Interviewer: The target is a DUF1801 domain-containing protein from Brucella: MSSIKVDALLEGVREFHNEQFDTVQRLREMVLASGDPVREHVKFGGILFSARADFCGIFSFKDHLNLEFSHGATFLDPYGLLRGAGSLRRHIRLQQFSDIESKHVSYYIRIARQIADH

The starting minibinder is: MTEKEKKVFEDIKKQLKQAIEDFDMSPDDVELAANFLKFIEGMNEEEQKKEFKEFIEFLKKEYGR

Designer: All structures and binding effects here are computed predictions, not laboratory measurements.

Interviewer: Does the binder edit p.Asp29Glu gain or lose affinity against the starting baseline?

Designer: Neither, by prediction, so the baseline stays. Asp29, on the binder's second helix, forms a salt bridge with target Arg89. The longer glutamate has no steady partner, and the pose shifts. That particular bridge seems dispensable, at least while the negative charge remains.

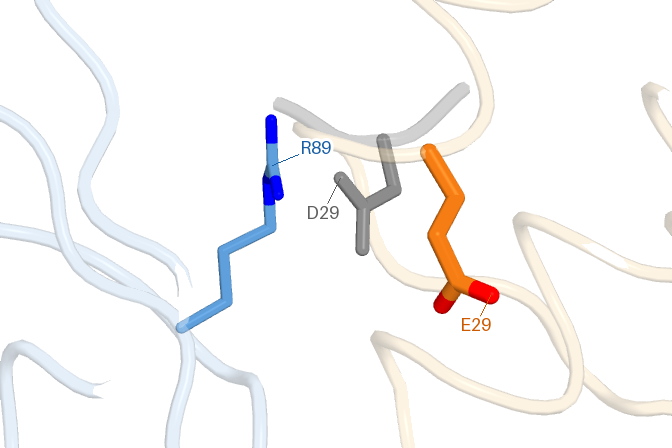
Binder edit p.Asp29Glu, with the old side chain gray, the new one orange and target Arg89 blue. These views use one predicted model apiece and draw its polar contacts as dashes; a bond that most other predictions lack is treated as absent in the text.

Interviewer: How does p.Asp29Gln affect the bound state?

Designer: It is predicted to destabilise it greatly. Glutamine also gives up the bridge, and binder Glu62 loses hydrogen bonds to the backbone of target Ser87 and Arg89. Since the similarly sized glutamate is tolerated, I infer that charge matters here.

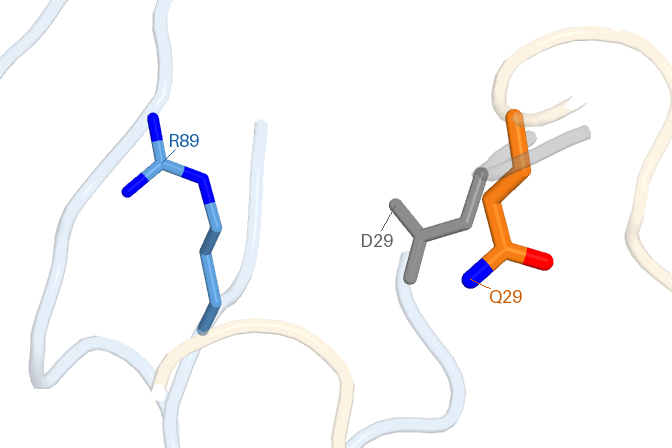
Binder edit p.Asp29Gln with target Arg89.

Interviewer: Should p.Leu32Val with p.Glu62Val bind worse than the baseline?

Designer: Yes, far worse in the model. Binder position 32 trades target Phe59 for Phe61. Glu62, on the binder's third helix, holds the target's Gly86 to Arg89 loop through hydrogen bonds and a salt bridge, whereas valine only grazes it. Losing that polar grip is a plausible cause, though the edits aren't separated.

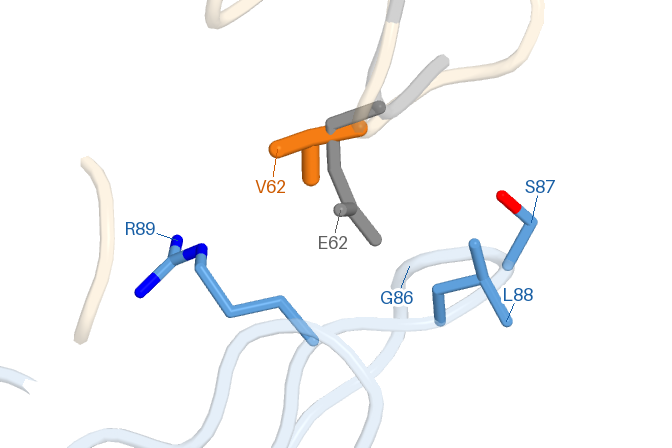
Binder edit p.Glu62Val with the target loop from Gly86 to Arg89.

Interviewer: If we introduce p.Glu54Gln and p.Glu62Tyr, should the binder improve?

Designer: No, expect a large decline. Binder Gln54 still rests against target Phe44. The tyrosine lies against target Ser70, Leu88 and Arg89 and keeps its main-chain bonds to Ser87, but the carboxylate's hydrogen bonds and salt bridge are gone. Bulk appears a poor substitute for an acid.

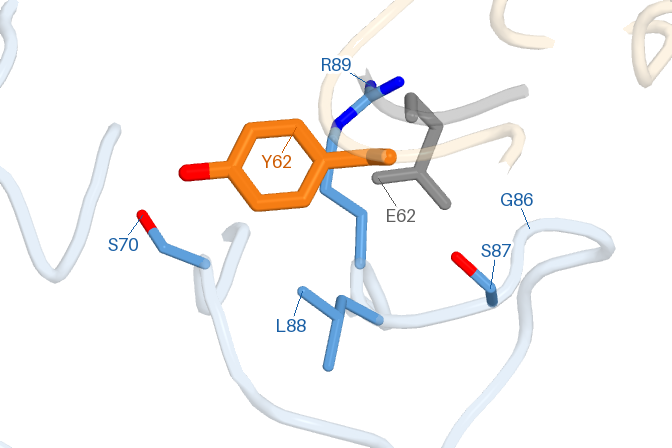
Binder edit p.Glu62Tyr with target Ser70 and Gly86 to Arg89.

Interviewer: What does p.Glu54Ile do to the strength of the complex?

Designer: Nothing notable is predicted, and it isn't kept. Isoleucine on the third helix meets target Phe44 as glutamate does. Binder Glu62 loses the same backbone hydrogen bonds as with p.Asp29Gln, so their loss alone probably doesn't explain that earlier decline.

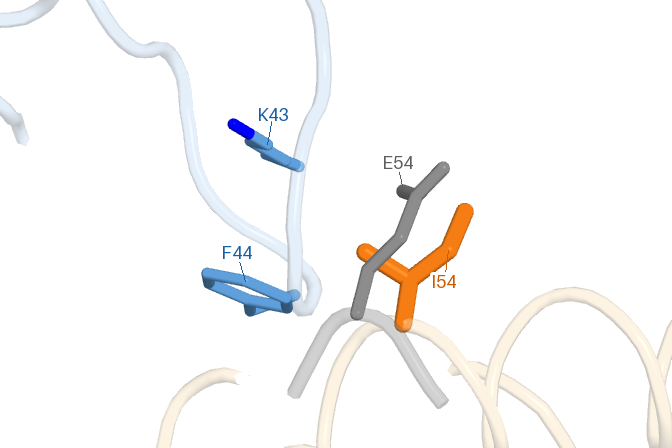
Binder edit p.Glu54Ile with target Lys43 and Phe44.

Interviewer: Should I worry that p.Leu32Glu with p.Lys61Arg might wreck binding?

Designer: Binding is predicted to worsen, yes. Binder Leu32 covers target Phe59. Glutamate abandons that hydrophobic contact and bridges to target Arg89, but also approaches target Glu68, where repulsion is likely. Either side chain at binder position 61 only brushes target Ser87, so I suspect position 32 more.

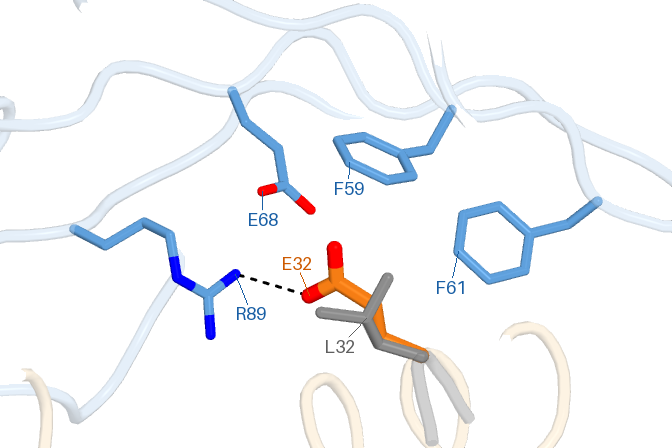
Binder edit p.Leu32Glu with target Phe59, Phe61, Glu68 and Arg89.

Interviewer: Is affinity gained or lost with p.Phe39Met and p.Phe55Tyr?

Designer: Predicted affinity falls. Phe39, on the binder's second helix, sits against target Val42, Phe44 and Gly45, which methionine hardly reaches. Tyr55, on the binder's third helix, keeps its contact with target Phe44. A flat ring may cover this patch better than a flexible chain, but either edit could contribute.

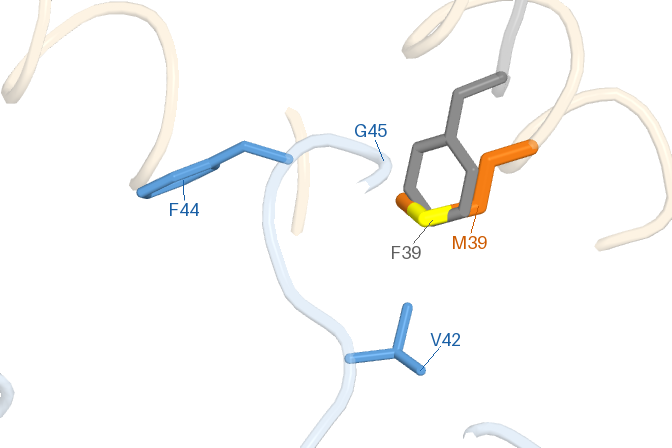
Binder edit p.Phe39Met with target Val42, Phe44 and Gly45.

Interviewer: How would you characterise the impact of p.Glu62Asp on the bound state?

Designer: The modelled bound state is stabilised, and this becomes the baseline. Aspartate keeps the salt bridge to target Arg89, adds packing against Leu88, and hydrogen-bonds to the backbone of both. Binder Lys61 also settles against target Leu88. The shorter acid probably lets the loop fit more closely while preserving the charge.

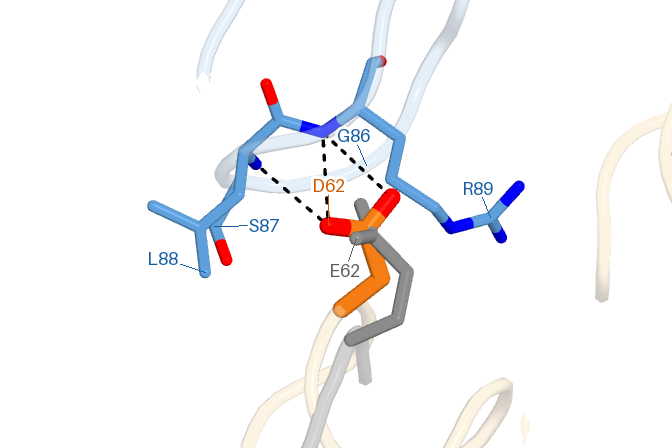
Binder edit p.Glu62Asp with target Gly86, Ser87, Leu88 and Arg89.

Interviewer: Would p.Phe55Tyr with p.Phe58Met bind worse than this baseline?

Designer: No, it is predicted to bind better, and both edits carry forward. Binder Tyr55 stays against target Phe44, while Met58, on the same helix, keeps target Arg89 but leaves Phe44. Binder Glu51 gains a hydrogen bond to the backbone of target Phe44, and binder Glu54 meets target Lys43. The third helix may sit better, though neither edit can claim that alone.

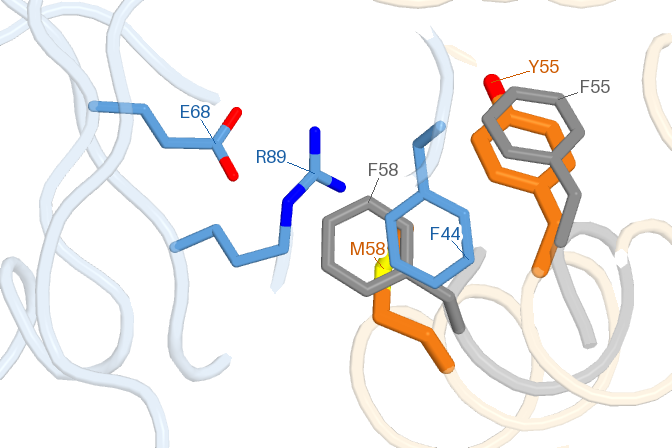
Binder edits p.Phe58Met and p.Phe55Tyr with target Phe44, Glu68 and Arg89.

Interviewer: Should we expect improvement from p.Gln48Met with p.Tyr55Phe?

Designer: Yes, improvement is expected, and the pair joins the baseline. Binder position 48, on the third helix, has no lasting target contact before or after, and either ring at 55 meets target Phe44. Binder Asp62 regains packing against target Leu88, lost in the previous round, but the contacts don't clearly explain the gain.

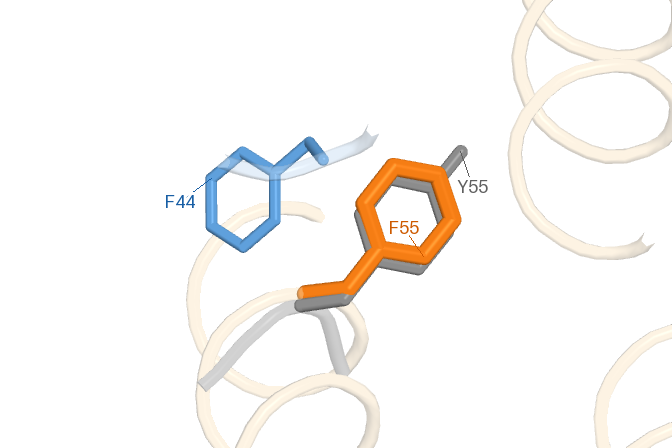
Binder edit p.Tyr55Phe with target Phe44.

Interviewer: What do p.Phe39Val and p.Leu59Arg do to the complex's strength?

Designer: They weaken it greatly in the prediction. The small valine reaches target Gly45 but loses Val42 and Phe44. At binder position 59, a leucine that skims target Arg89 becomes a positive charge beside it. Lost packing and repulsion could both contribute.

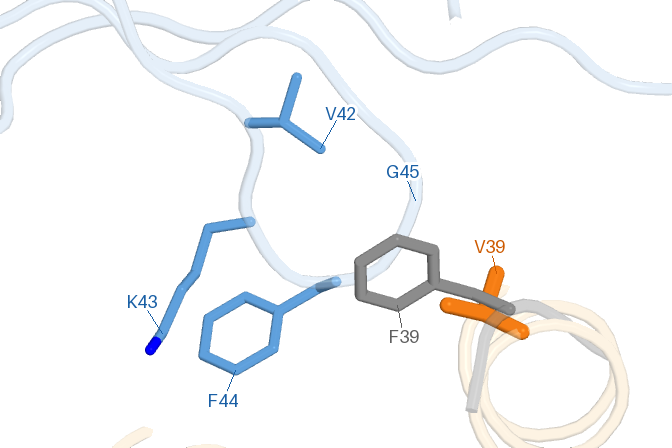
Binder edit p.Phe39Val with target Val42 to Gly45.

Interviewer: I'm worried p.Asn35Phe might wreck binding. Should I be?

Designer: No, predicted binding is about the same, and the baseline stands. Asn35, on the binder's second helix, hydrogen-bonds to the backbone of target Ser60 and touches Phe61. Phenylalanine loses that bond but spreads across target Gly45, Phe59, Ser60 and Phe61, apparently an even trade.

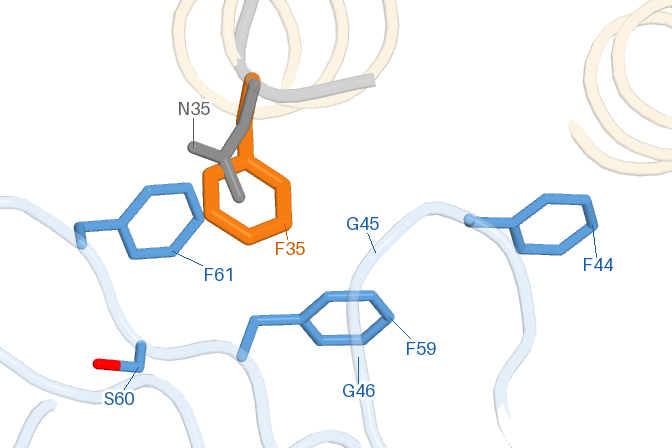
Binder edit p.Asn35Phe with target Phe44 to Gly46 and Phe59 to Phe61.

Interviewer: Does p.Phe39Gln with p.Glu51Leu gain or lose affinity?

Designer: It loses a great deal of predicted affinity. Glutamine hydrogen-bonds to the backbone of target Gly45 but gives up the ring's packing. Leucine's side chain cannot make binder Glu51's hydrogen bond to target Phe44. Both edits disturb the same patch, and the new bond apparently doesn't compensate.

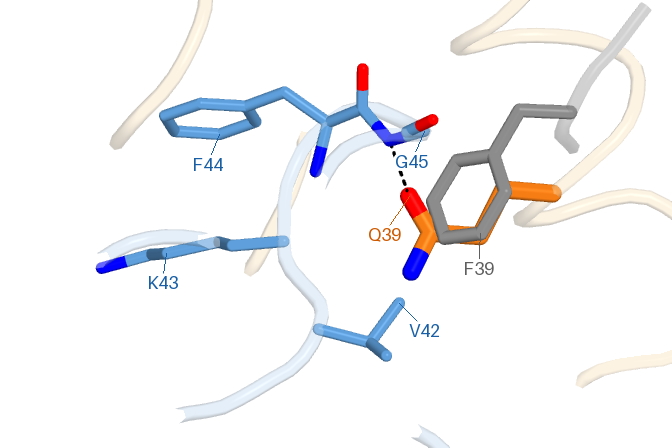
Binder edit p.Phe39Gln with target Val42 to Gly45.

Interviewer: How does the bound state respond to p.Asn35Asp with p.Tyr63Ala?

Designer: It is destabilised in the model. Aspartate stays against target Phe61 but loses the bond to Ser60, without the wider packing phenylalanine offers. Alanine removes binder Tyr63's faint contact with target Ala85 and Gly86. I can't tell which loss matters more.

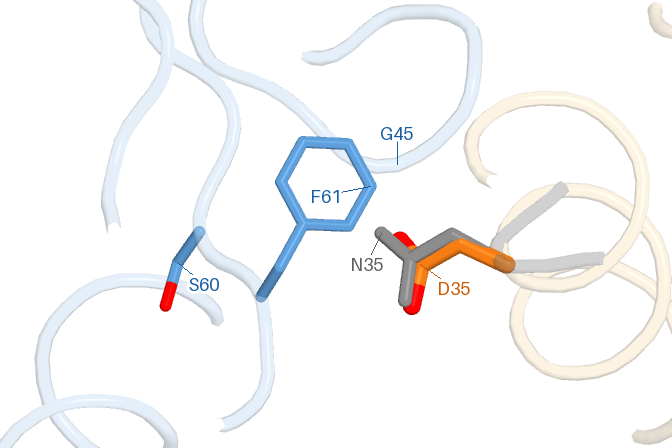
Binder edit p.Asn35Asp with target Gly45, Ser60 and Phe61.

Interviewer: Should p.Phe39Ile with p.Phe55Trp bind worse than the baseline?

Designer: Yes, the prediction is far worse. Isoleucine, like valine, keeps only target Gly45. Tryptophan still meets target Phe44, but binder Met58, which touches that ring again in the current baseline, loses it. Hydrophobicity alone seems insufficient at 39, though the bulkier ring at 55 may share the blame.

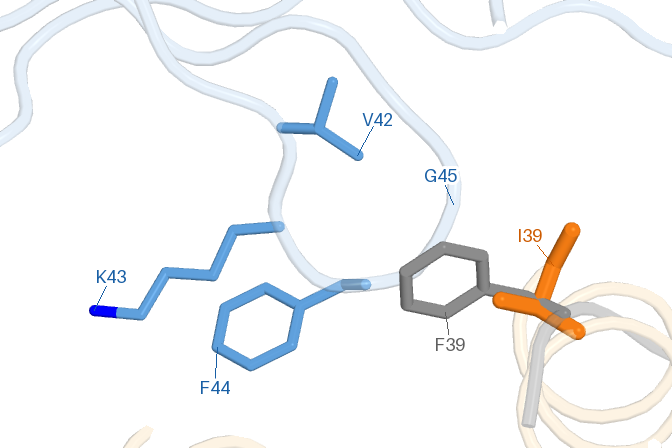
Binder edit p.Phe39Ile with target Val42 to Gly45.

Interviewer: If we introduce p.Glu51Ile and p.Glu54Arg, should the binder improve?

Designer: No, expect a steep decline. In the baseline, binder Glu51 bonds to the backbone of target Phe44, and binder Glu54 forms a salt bridge with target Lys43. The variant can't be placed reliably, so its contacts are unknown. Removing that hydrogen bond and putting a positive charge near the lysine are only possible explanations.

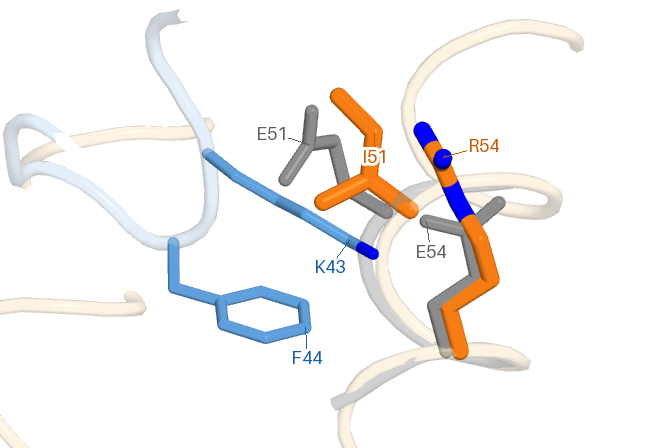
Binder edits p.Glu54Arg and p.Glu51Ile laid onto the baseline's pose, with target Lys43 and Phe44.

Interviewer: What does p.Lys61Leu do to the strength of the complex?

Designer: Nothing notable in the model, so lysine stays. Both side chains lean from the third helix onto target Leu88, suggesting that the contact uses lysine's hydrocarbon stretch and has little need of its charge.

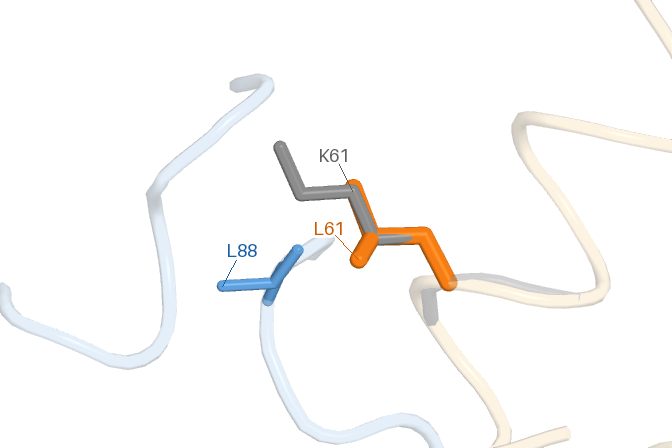
Binder edit p.Lys61Leu with target Leu88.

Interviewer: Is there reason to worry about p.Asp29Leu with p.Glu47Tyr?

Designer: Yes, binding is predicted to worsen sharply. Leucine loses the salt bridge to target Arg89, and hydrogen bonds from binder Asp28 to target His91 and binder Asn35 to target Ser60 also go. Binder position 47 has no steady target contact either way. This fits a need for negative charge at 29, although both edits remove an acid.

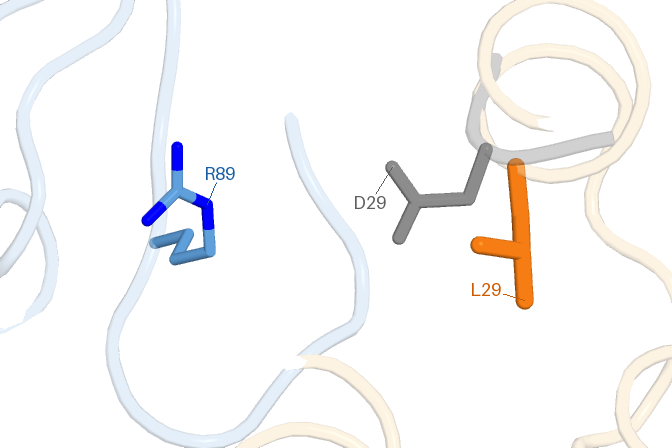
Binder edit p.Asp29Leu with target Arg89.

Interviewer: Do p.Glu31Ala and p.Asp62Glu together gain or lose affinity?

Designer: They lose predicted affinity. Alanine on the second helix still touches target Phe61 but cannot hydrogen-bond to His64. Binder Glu62 keeps aspartate's loop contacts, yet binder Lys61 leaves target Leu88 and binder Glu51 loses its bond to target Phe44. That agrees with the earlier preference for aspartate, without isolating it.

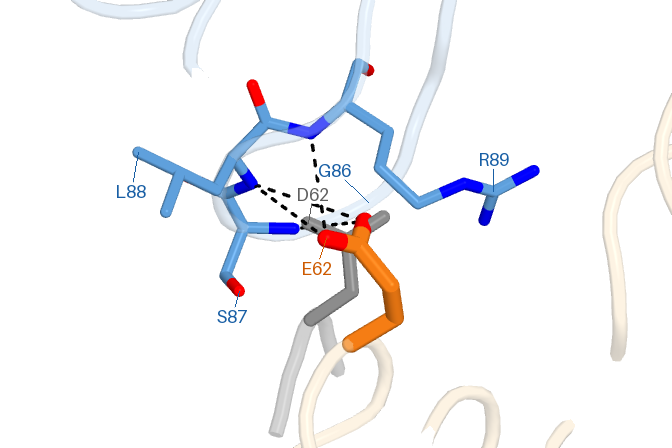
Binder edit p.Asp62Glu with target Gly86 to Arg89.

Interviewer: Which design is best overall?

Designer: The one carrying p.Gln48Met, p.Phe58Met and p.Glu62Asp, with position 55 back to phenylalanine. It is predicted to bind far better than the start, with a confidently modelled interface: MTEKEKKVFEDIKKQLKQAIEDFDMSPDDVELAANFLKFIEGMNEEEMKKEFKEFIEMLKKDYGR

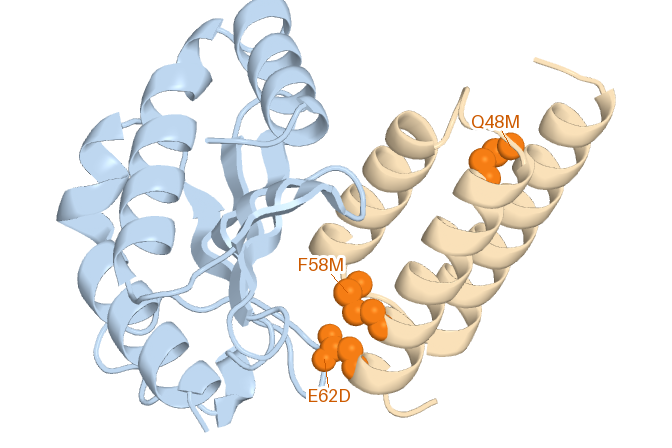
The whole final complex, with the target pale blue, the binder pale orange and side chains that differ from the start as orange spheres.

Interviewer: What does this target want from a binder?

Designer: The predictions favor acids facing target Arg89 and its loop: aspartate or glutamate at binder position 29, and aspartate at 62, the only improvement traced to a single edit. They also favor hydrophobic cover around target Phe44, supplied by binder Phe36, Phe39, Phe55 and Met58, with binder Leu32 against target Phe59.

Polar contacts complete the best design's interface: binder Asp28 with target Arg83 and His91, binder Glu31 with target His64, and binder Glu51 and Glu54 with the target's Phe44 backbone and Lys43. Binder positions 35 and 61 tolerate the hydrophobic replacements tried, as does 54 in the starting design.

The predictions argue against neutral residues at binder positions 29 and 62, an acid near target Glu68, and positive charges near target Arg89 or Lys43. They also discourage giving up the ring at binder position 39, since every variant without it fares worse. Apart from position 29, these warnings rest on paired edits and are less certain.